# Shaping a minibinder for a Marinomonas diphosphohydrolase domain

How can a small helical protein cover a greasy surface while satisfying the polar groups within and around it? This site on the target, a dATP/dGTP diphosphohydrolase N-terminal domain-containing protein from Marinomonas, mixes aromatic and aliphatic side chains with asparagines and borders a charged loop. The 93-residue starting minibinder meets it with helices 2 and 4.

Target sequence: MVTINSESKIAPTWFKSDRDESGDVEWLLKPLSGLEFMQVQSGASINSEGHFTYSGQAMRDALRFAIQNWKGFFDAEGKPIEYSQHMLNLVKQKYLVEVFNEIINRAFIREYEEKN

Starting binder: NRLLAQFLEVTKKSKNAKNRAFLFMFRFMFYQITQSGLEDDEEVQEAFDEFVDAILEADDKDDDESKDKVVETYSRLRQLLRRLRRRRRRRRR

Folding the sequences together gives this model.
Amino acid sequence: MVTINSESKIAPTWFKSDRDESGDVEWLLKPLSGLEFMQVQSGASINSEGHFTYSGQAMRDALRFAIQNWKGFFDAEGKPIEYSQHMLNLVKQKYLVEVFNEIINRAFIREYEEKN
Amino acid sequence: NRLLAQFLEVTKKSKNAKNRAFLFMFRFMFYQITQSGLEDDEEVQEAFDEFVDAILEADDKDDDESKDKVVETYSRLRQLLRRLRRRRRRRRR
């Protein structure tokens, strides 16, 4: 008999961007599952210069797996833009890298940081 | 730069790494520190020293207590980087 641990039922939490000058941008992030994290980590490598890199596919996978919603994005008329994975194509790389780093940091720490 | 020296030291030892996950955590945290421009900050240097020491101890002892210390010091670094980035943002206002 194979038993599957279902402890990954951790609620998503909001992450406030440190790089957004307005202070309004937030990202709703769920923890990566064990399989999702394994898939993302399979795209990590260390190049010949010792530099740590993730493939573009691994970065896209992590963003798609973890991001559930956002706040602080507005159209030209000042109306909130609804989150969708397709809309991530419009976000500047520096913000996507920030969110990616947070997703991975949480995965290494087990994301929900037990109340110690 | 002391962080660079520590990075190179741990990178050399990684060829014999017993715990690949800690090596990735180390390299990913070093990348985040340099990306933030905080490699010369004394608090960051001290916290990074503690993290490196925890990795080396966990690699040697390979027990749950030492591995928990790695995660604990990593989390402290993450929180410190966020605090320092927020402090810089407040000053610019």

All structures and outcomes here are computed rather than measured, so every verdict on binding is a prediction. Each round alters the current lead, the best design so far, and is judged against it.

## Round 1: S75F

S75F scores far below the starting design. The binder's Ser75, on helix 4, only grazes target Ile109, and with phenylalanine there the complex cannot be modelled reliably. The ring probably needs more room than this spot offers, so serine stays.

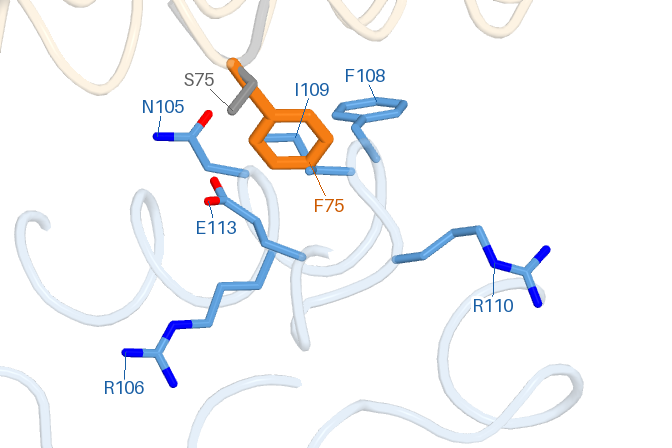
S75F overlaid on the earlier pose near target Ile109, with the old side chain gray, the new one orange and target residues blue. Each close-up shows one of several predicted models, with close polar atoms joined by dashes; the text goes by what most predictions agree on, which may be fewer bonds.

## Round 2: F24Y

F24Y is predicted to be harmless, but brings no gain and is not kept. Either ring on helix 2 rests against target Phe52 and Phe108, suggesting that the hydroxyl adds little. Elsewhere, binder Arg89 gains hydrogen bonds to the target backbone at Asp18 and Asp20.

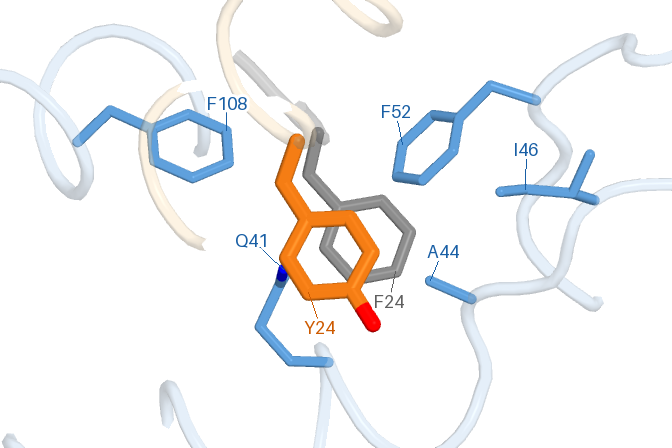
F24Y beside target Phe52 and Phe108.

## Round 3: Q32N and S75L

Together, Q32N and S75L are predicted to be very harmful and are dropped. Binder Gln32, on helix 2, had leaned on target Asn101 and hydrogen-bonded to Asn105; the variant has no dependable bound structure. The shorter amide may fall short, leucine may crowd target Ile109, or both.

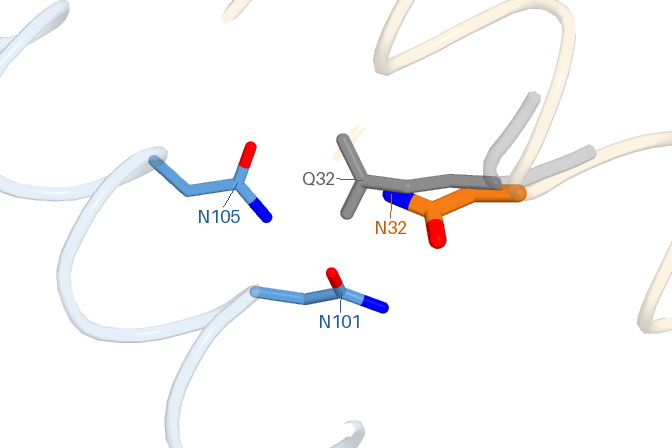
Q32N overlaid on the earlier pose, with target Asn101 and Asn105.

## Round 4: R27L

R27L scores above the starting design and becomes the current lead. On helix 2, both arginine and leucine lie against target Ile46 and Phe52. Those partners are nonpolar, so leucine plausibly covers them without bringing along a charge that prefers water.

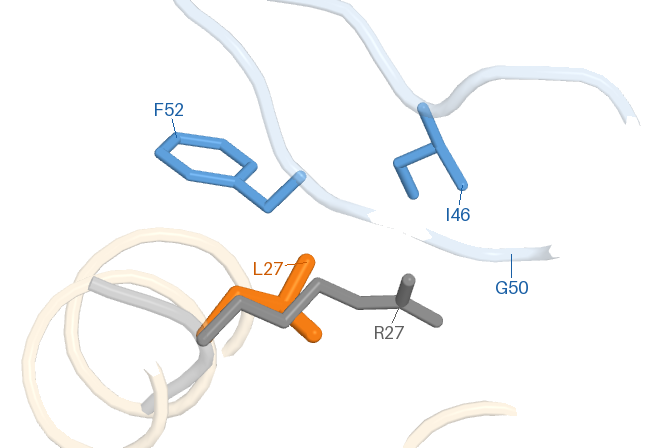
R27L facing target Ile46, Gly50 and Phe52.

## Round 5: L27F and R86T

The pair L27F and R86T scores below the current lead and is set aside. Phenylalanine still meets target Ile46 and Phe52, but threonine on helix 4 gives up arginine's salt bridge to target Asp18 and hardly reaches that residue. The lost bridge is a reasonable suspect, although the bulkier ring could share the blame.

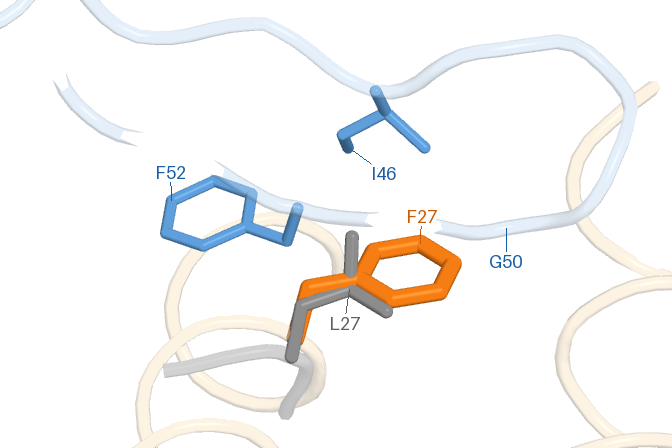
L27F next to target Ile46 and Phe52.

## Round 6: F24N

F24N is predicted to be harmful, so the binder keeps Phe24. Asparagine retains contact with target Phe108 but loses Phe52. Since tyrosine is tolerated here, the position seems to need a side chain broad enough to span both target rings.

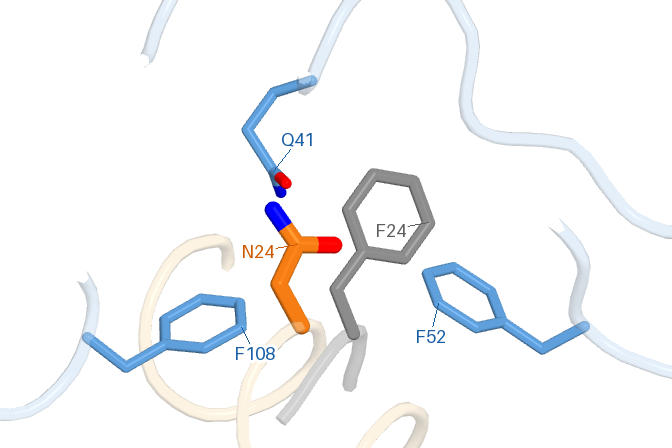
F24N with target Gln41, Phe52 and Phe108.

## Round 7: A21L

A21L scores about level with the current lead and is not adopted. Alanine on helix 2 merely brushes target Phe108 and Tyr112, whereas leucine settles against both and Glu111. Binder Asp68 also gains hydrogen bonding to target Tyr112, but binder Tyr74 leaves target Phe108. The gains and the loss may offset each other.

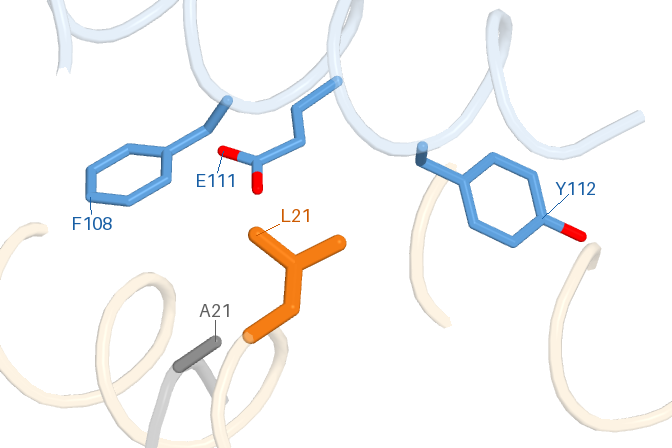
A21L near target Phe108, Glu111 and Tyr112.

## Round 8: F28I

With F28I, the design scores far below the current lead, and the change is discarded. Binder Phe28, on helix 2, nestles among target Phe52, Tyr54, Asn101, Ile104 and Phe108; with isoleucine, no convincing placement emerges. Being hydrophobic is apparently not enough: a short, branched side chain is unlikely to fill the space of a flat ring.

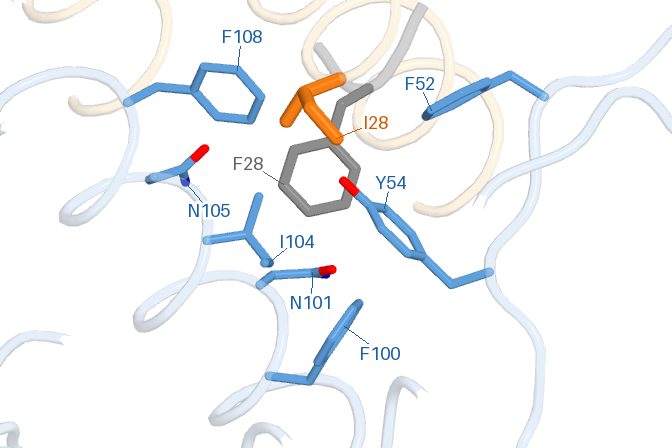
F28I overlaid on the earlier pose, among target Phe52, Tyr54, Ile104 and Phe108.

## Round 9: L38F and R89V

L38F with R89V is predicted to be helpful, and both enter the current lead. Binder position 38, in a loop, has no lasting target contact before or after. On helix 4, valine trades arginine's hydrogen bonds to the backbone of target Asp18 and Asp20 for packing against Arg19, while binder Arg82 gains packing with target Asp18. Removing a positive charge near target Arg19 may help, but neither change is tested alone.

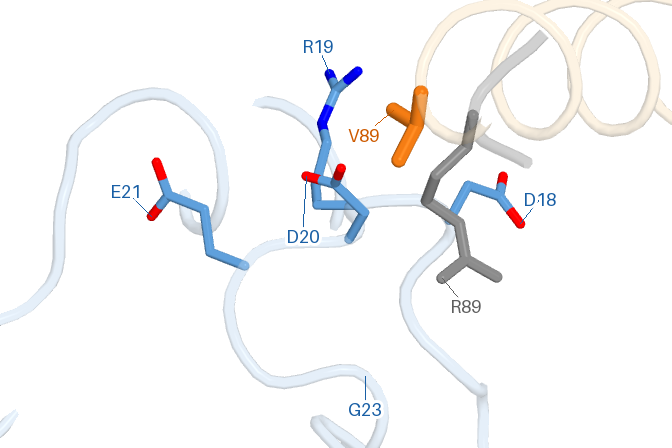
R89V beside target Asp18, Arg19 and Asp20.

## Round 10: Y31M and S36D

Y31M and S36D, both on helix 2, together score above the current lead and are carried forward. Methionine preserves tyrosine's contact with target Phe52. Aspartate forms a salt bridge with target Arg19, where serine had no regular partner. Binder Phe28 also picks up target Phe100, and binder Arg85 settles against target Asp18. The new charge pair is an appealing explanation, though its effect cannot be separated from methionine's.

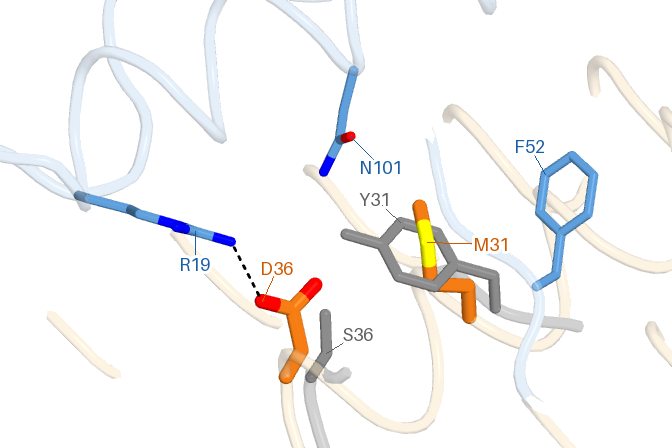
Y31M and S36D with target Arg19, Phe52 and Asn101.

## Round 11: Q32L

Q32L is predicted to be very harmful, and glutamine remains. Leucine still touches target Asn101 but cannot hydrogen-bond to Asn105, and the packing just gained by binder Phe28 and Arg85 disappears. Covering a target amide without offering it a partner is probably costly. With the ambiguous Q32N result, this hints that both polarity and reach matter.

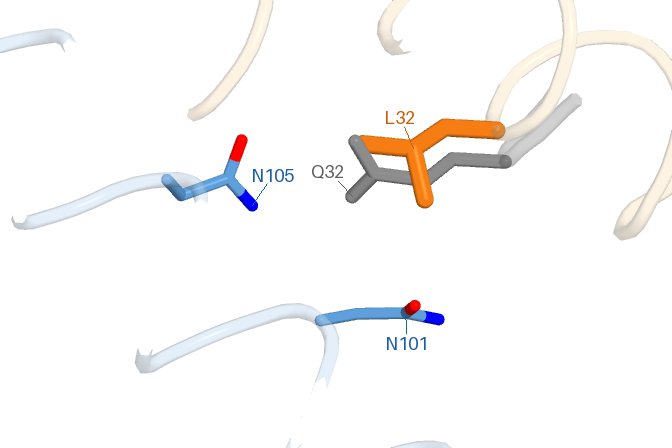
Q32L facing target Asn101 and Asn105.

## Round 12: A21L

Tried on the updated lead, A21L again scores about the same and is left out. Leucine turns a faint touch on target Phe108 into packing with Phe108, Glu111 and Tyr112. Other contacts appear too, but binder Phe28 loses target Phe100 and binder Tyr74 loses target Phe108. Extra bulk here seems to redistribute packing without improving it.

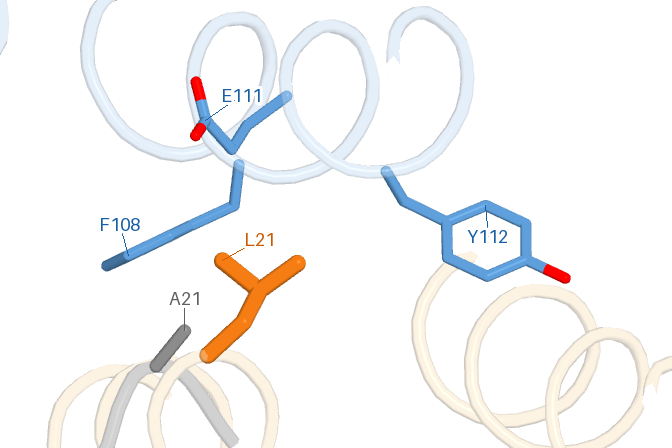
A21L alongside target Phe108, Glu111 and Tyr112.

## Round 13: K67E

The charge reversal K67E is predicted to be harmless, leaving the current lead in place. Lysine on helix 4 has no consistent target partner, while glutamate forms a salt bridge with target Lys115. Near the target's chain end, such a pair may barely repay the cost of displacing water.

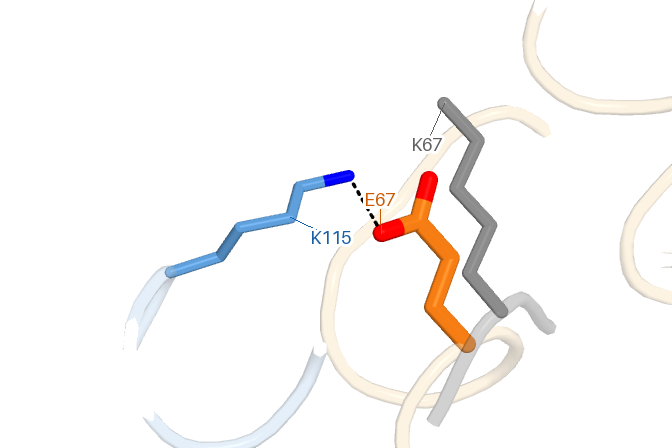
K67E and target Lys115.

## Round 14: M25H

M25H scores below the current lead and is rejected. Methionine on helix 2 lies against target Phe108; histidine keeps that contact and adds Tyr112. Despite further gains elsewhere, binder Phe28 and Tyr74 lose target Phe100 and Phe108, respectively. The same losses are tolerated in round 12, so histidine's polarity or rigidity may be the better explanation.

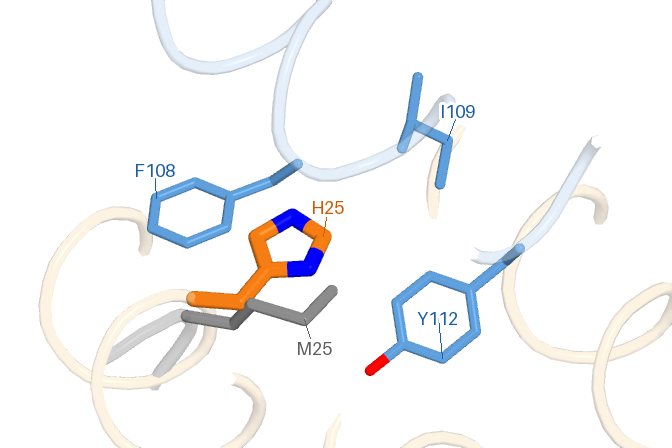
M25H near target Phe108, Ile109 and Tyr112.

## Round 15: L27R and F51Y

Combining L27R with F51Y is predicted to be harmful, and neither is retained. The restored arginine keeps leucine's contact with target Phe52, adds Ile46 and hydrogen-bonds to the Gly50 backbone. Binder position 51, on helix 3, stays off the interface with either ring. The result agrees with the preference for leucine in round 4, though F51Y may contribute.

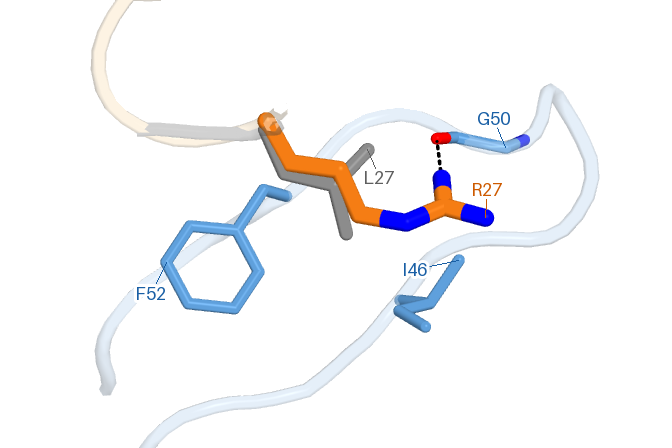
L27R beside target Ile46, Gly50 and Phe52.

## Round 16: D68Y and V71I

D68Y and V71I, on helix 4, score on a par with the current lead, which stands. Binder position 68 swaps a glancing contact with target Tyr112 for one with Asn116. Isoleucine covers target Ile109 and Tyr112 just as valine does, so the added size appears to buy little.

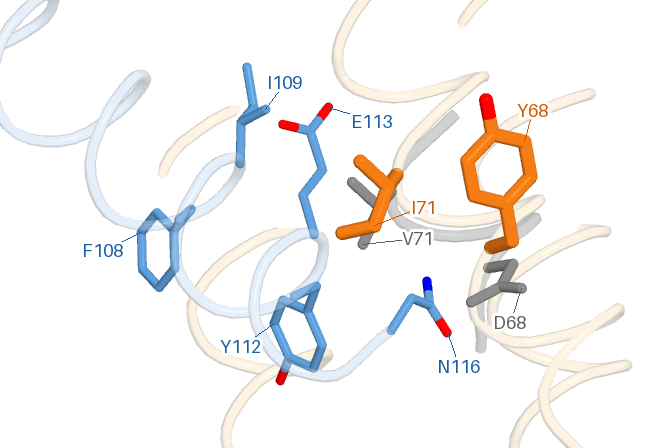
V71I and D68Y with target Ile109, Tyr112 and Asn116.

## Round 17: F7Y and T11L

F7Y plus T11L is predicted to be neutral and is not taken up. Both positions lie on binder helix 1, and neither holds a target contact before or after. Binder Phe22 and Met25 gain packing against target Tyr112, with no evident benefit.

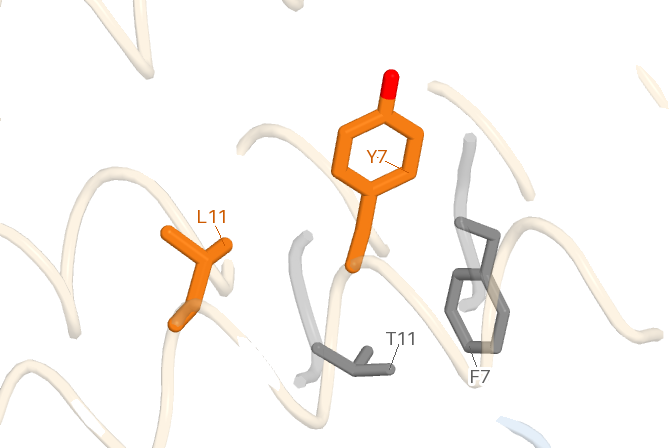
F7Y and T11L, with the old binder overlaid on the new pose and no target residue near enough to draw.

## Round 18: V89I and R93E

A variant carrying V89I and R93E scores much like the current lead and does not replace it. Isoleucine adds target Arg19 to valine's contact with Glu21. Glutamate, at the binder's tip, loses arginine's hydrogen bond to the target Glu21 backbone. These effects may cancel, or both may be small.

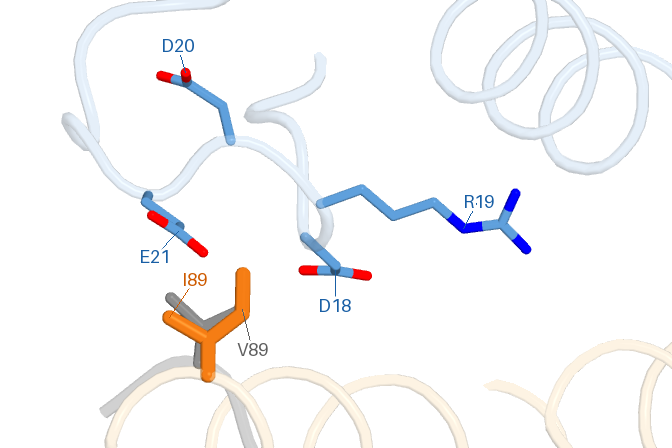
V89I next to target Arg19 and Glu21.

## Round 19: R93M

R93M is predicted to be harmless but no improvement, so arginine stays. Methionine rests against target Glu21 instead of hydrogen-bonding to its backbone. As in round 18, that terminal bond looks dispensable.

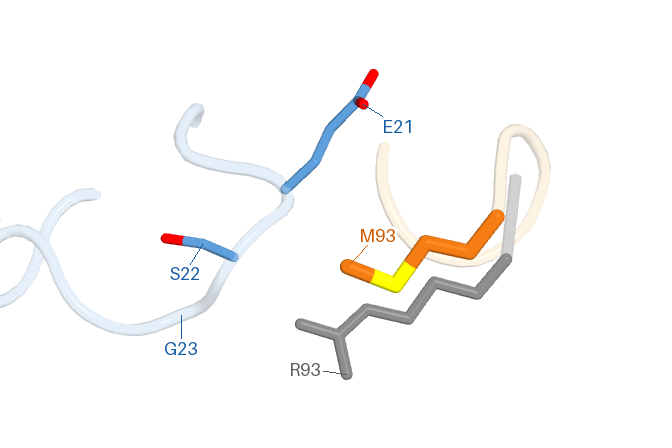
R93M beside target Glu21, Ser22 and Gly23.

## The design with R27L, Y31M, S36D, L38F and R89V

The best design overall is the lead from round 10, which carries these five changes and scores far above the start.

Final binder: NRLLAQFLEVTKKSKNAKNRAFLFMFLFMFMQITQDGFEDDEEVQEAFDEFVDAILEADDKDDDESKDKVVETYSRLRQLLRRLRRRRVRRRR

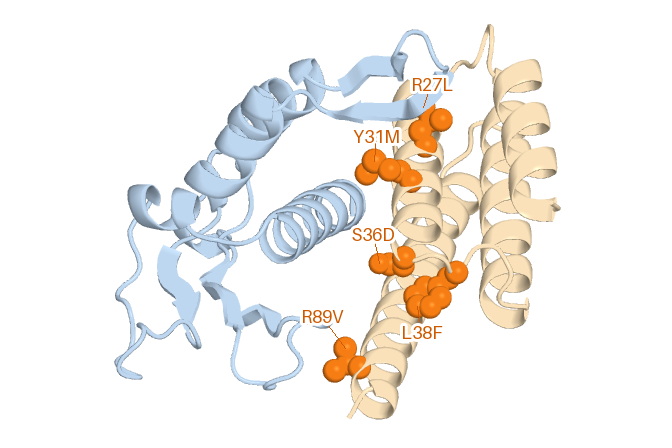
The whole final complex, with the target pale blue, the binder pale orange and side chains that differ from the start as orange spheres.

## What this target wants

On binder helix 2, the predictions favor a nonpolar face over target Phe52 and Phe108: phenylalanine at 28, an aromatic ring at 24, methionine at 25 and leucine at 27. Alongside, binder Gln32 and Gln35 supply hydrogen bonds to target Asn105 and Asn101, respectively.

On helix 4, binder Val71, Tyr74 and a small Ser75 cover target Ile109, with the tyrosine also hydrogen-bonding to target Asn105. Binder Arg78 pairs with target Glu102, and binder Arg82, Arg85 and Arg86 with target Asp18, although none of these arginines is tested alone. Near target Arg19, the predictions favor binder Asp36 and Val89, each only as part of a pair, with Met31 and Phe38 respectively.

They disfavor bulk at binder position 75, loss of the ring at 24 or 28, histidine at 25, arginine at 27 and loss of the hydrogen bond from 32. Extra contacts from positions 21, 67 and 93 bring no predicted gain, so matching shape and polarity at the center appears to matter more than adding contacts at the rim.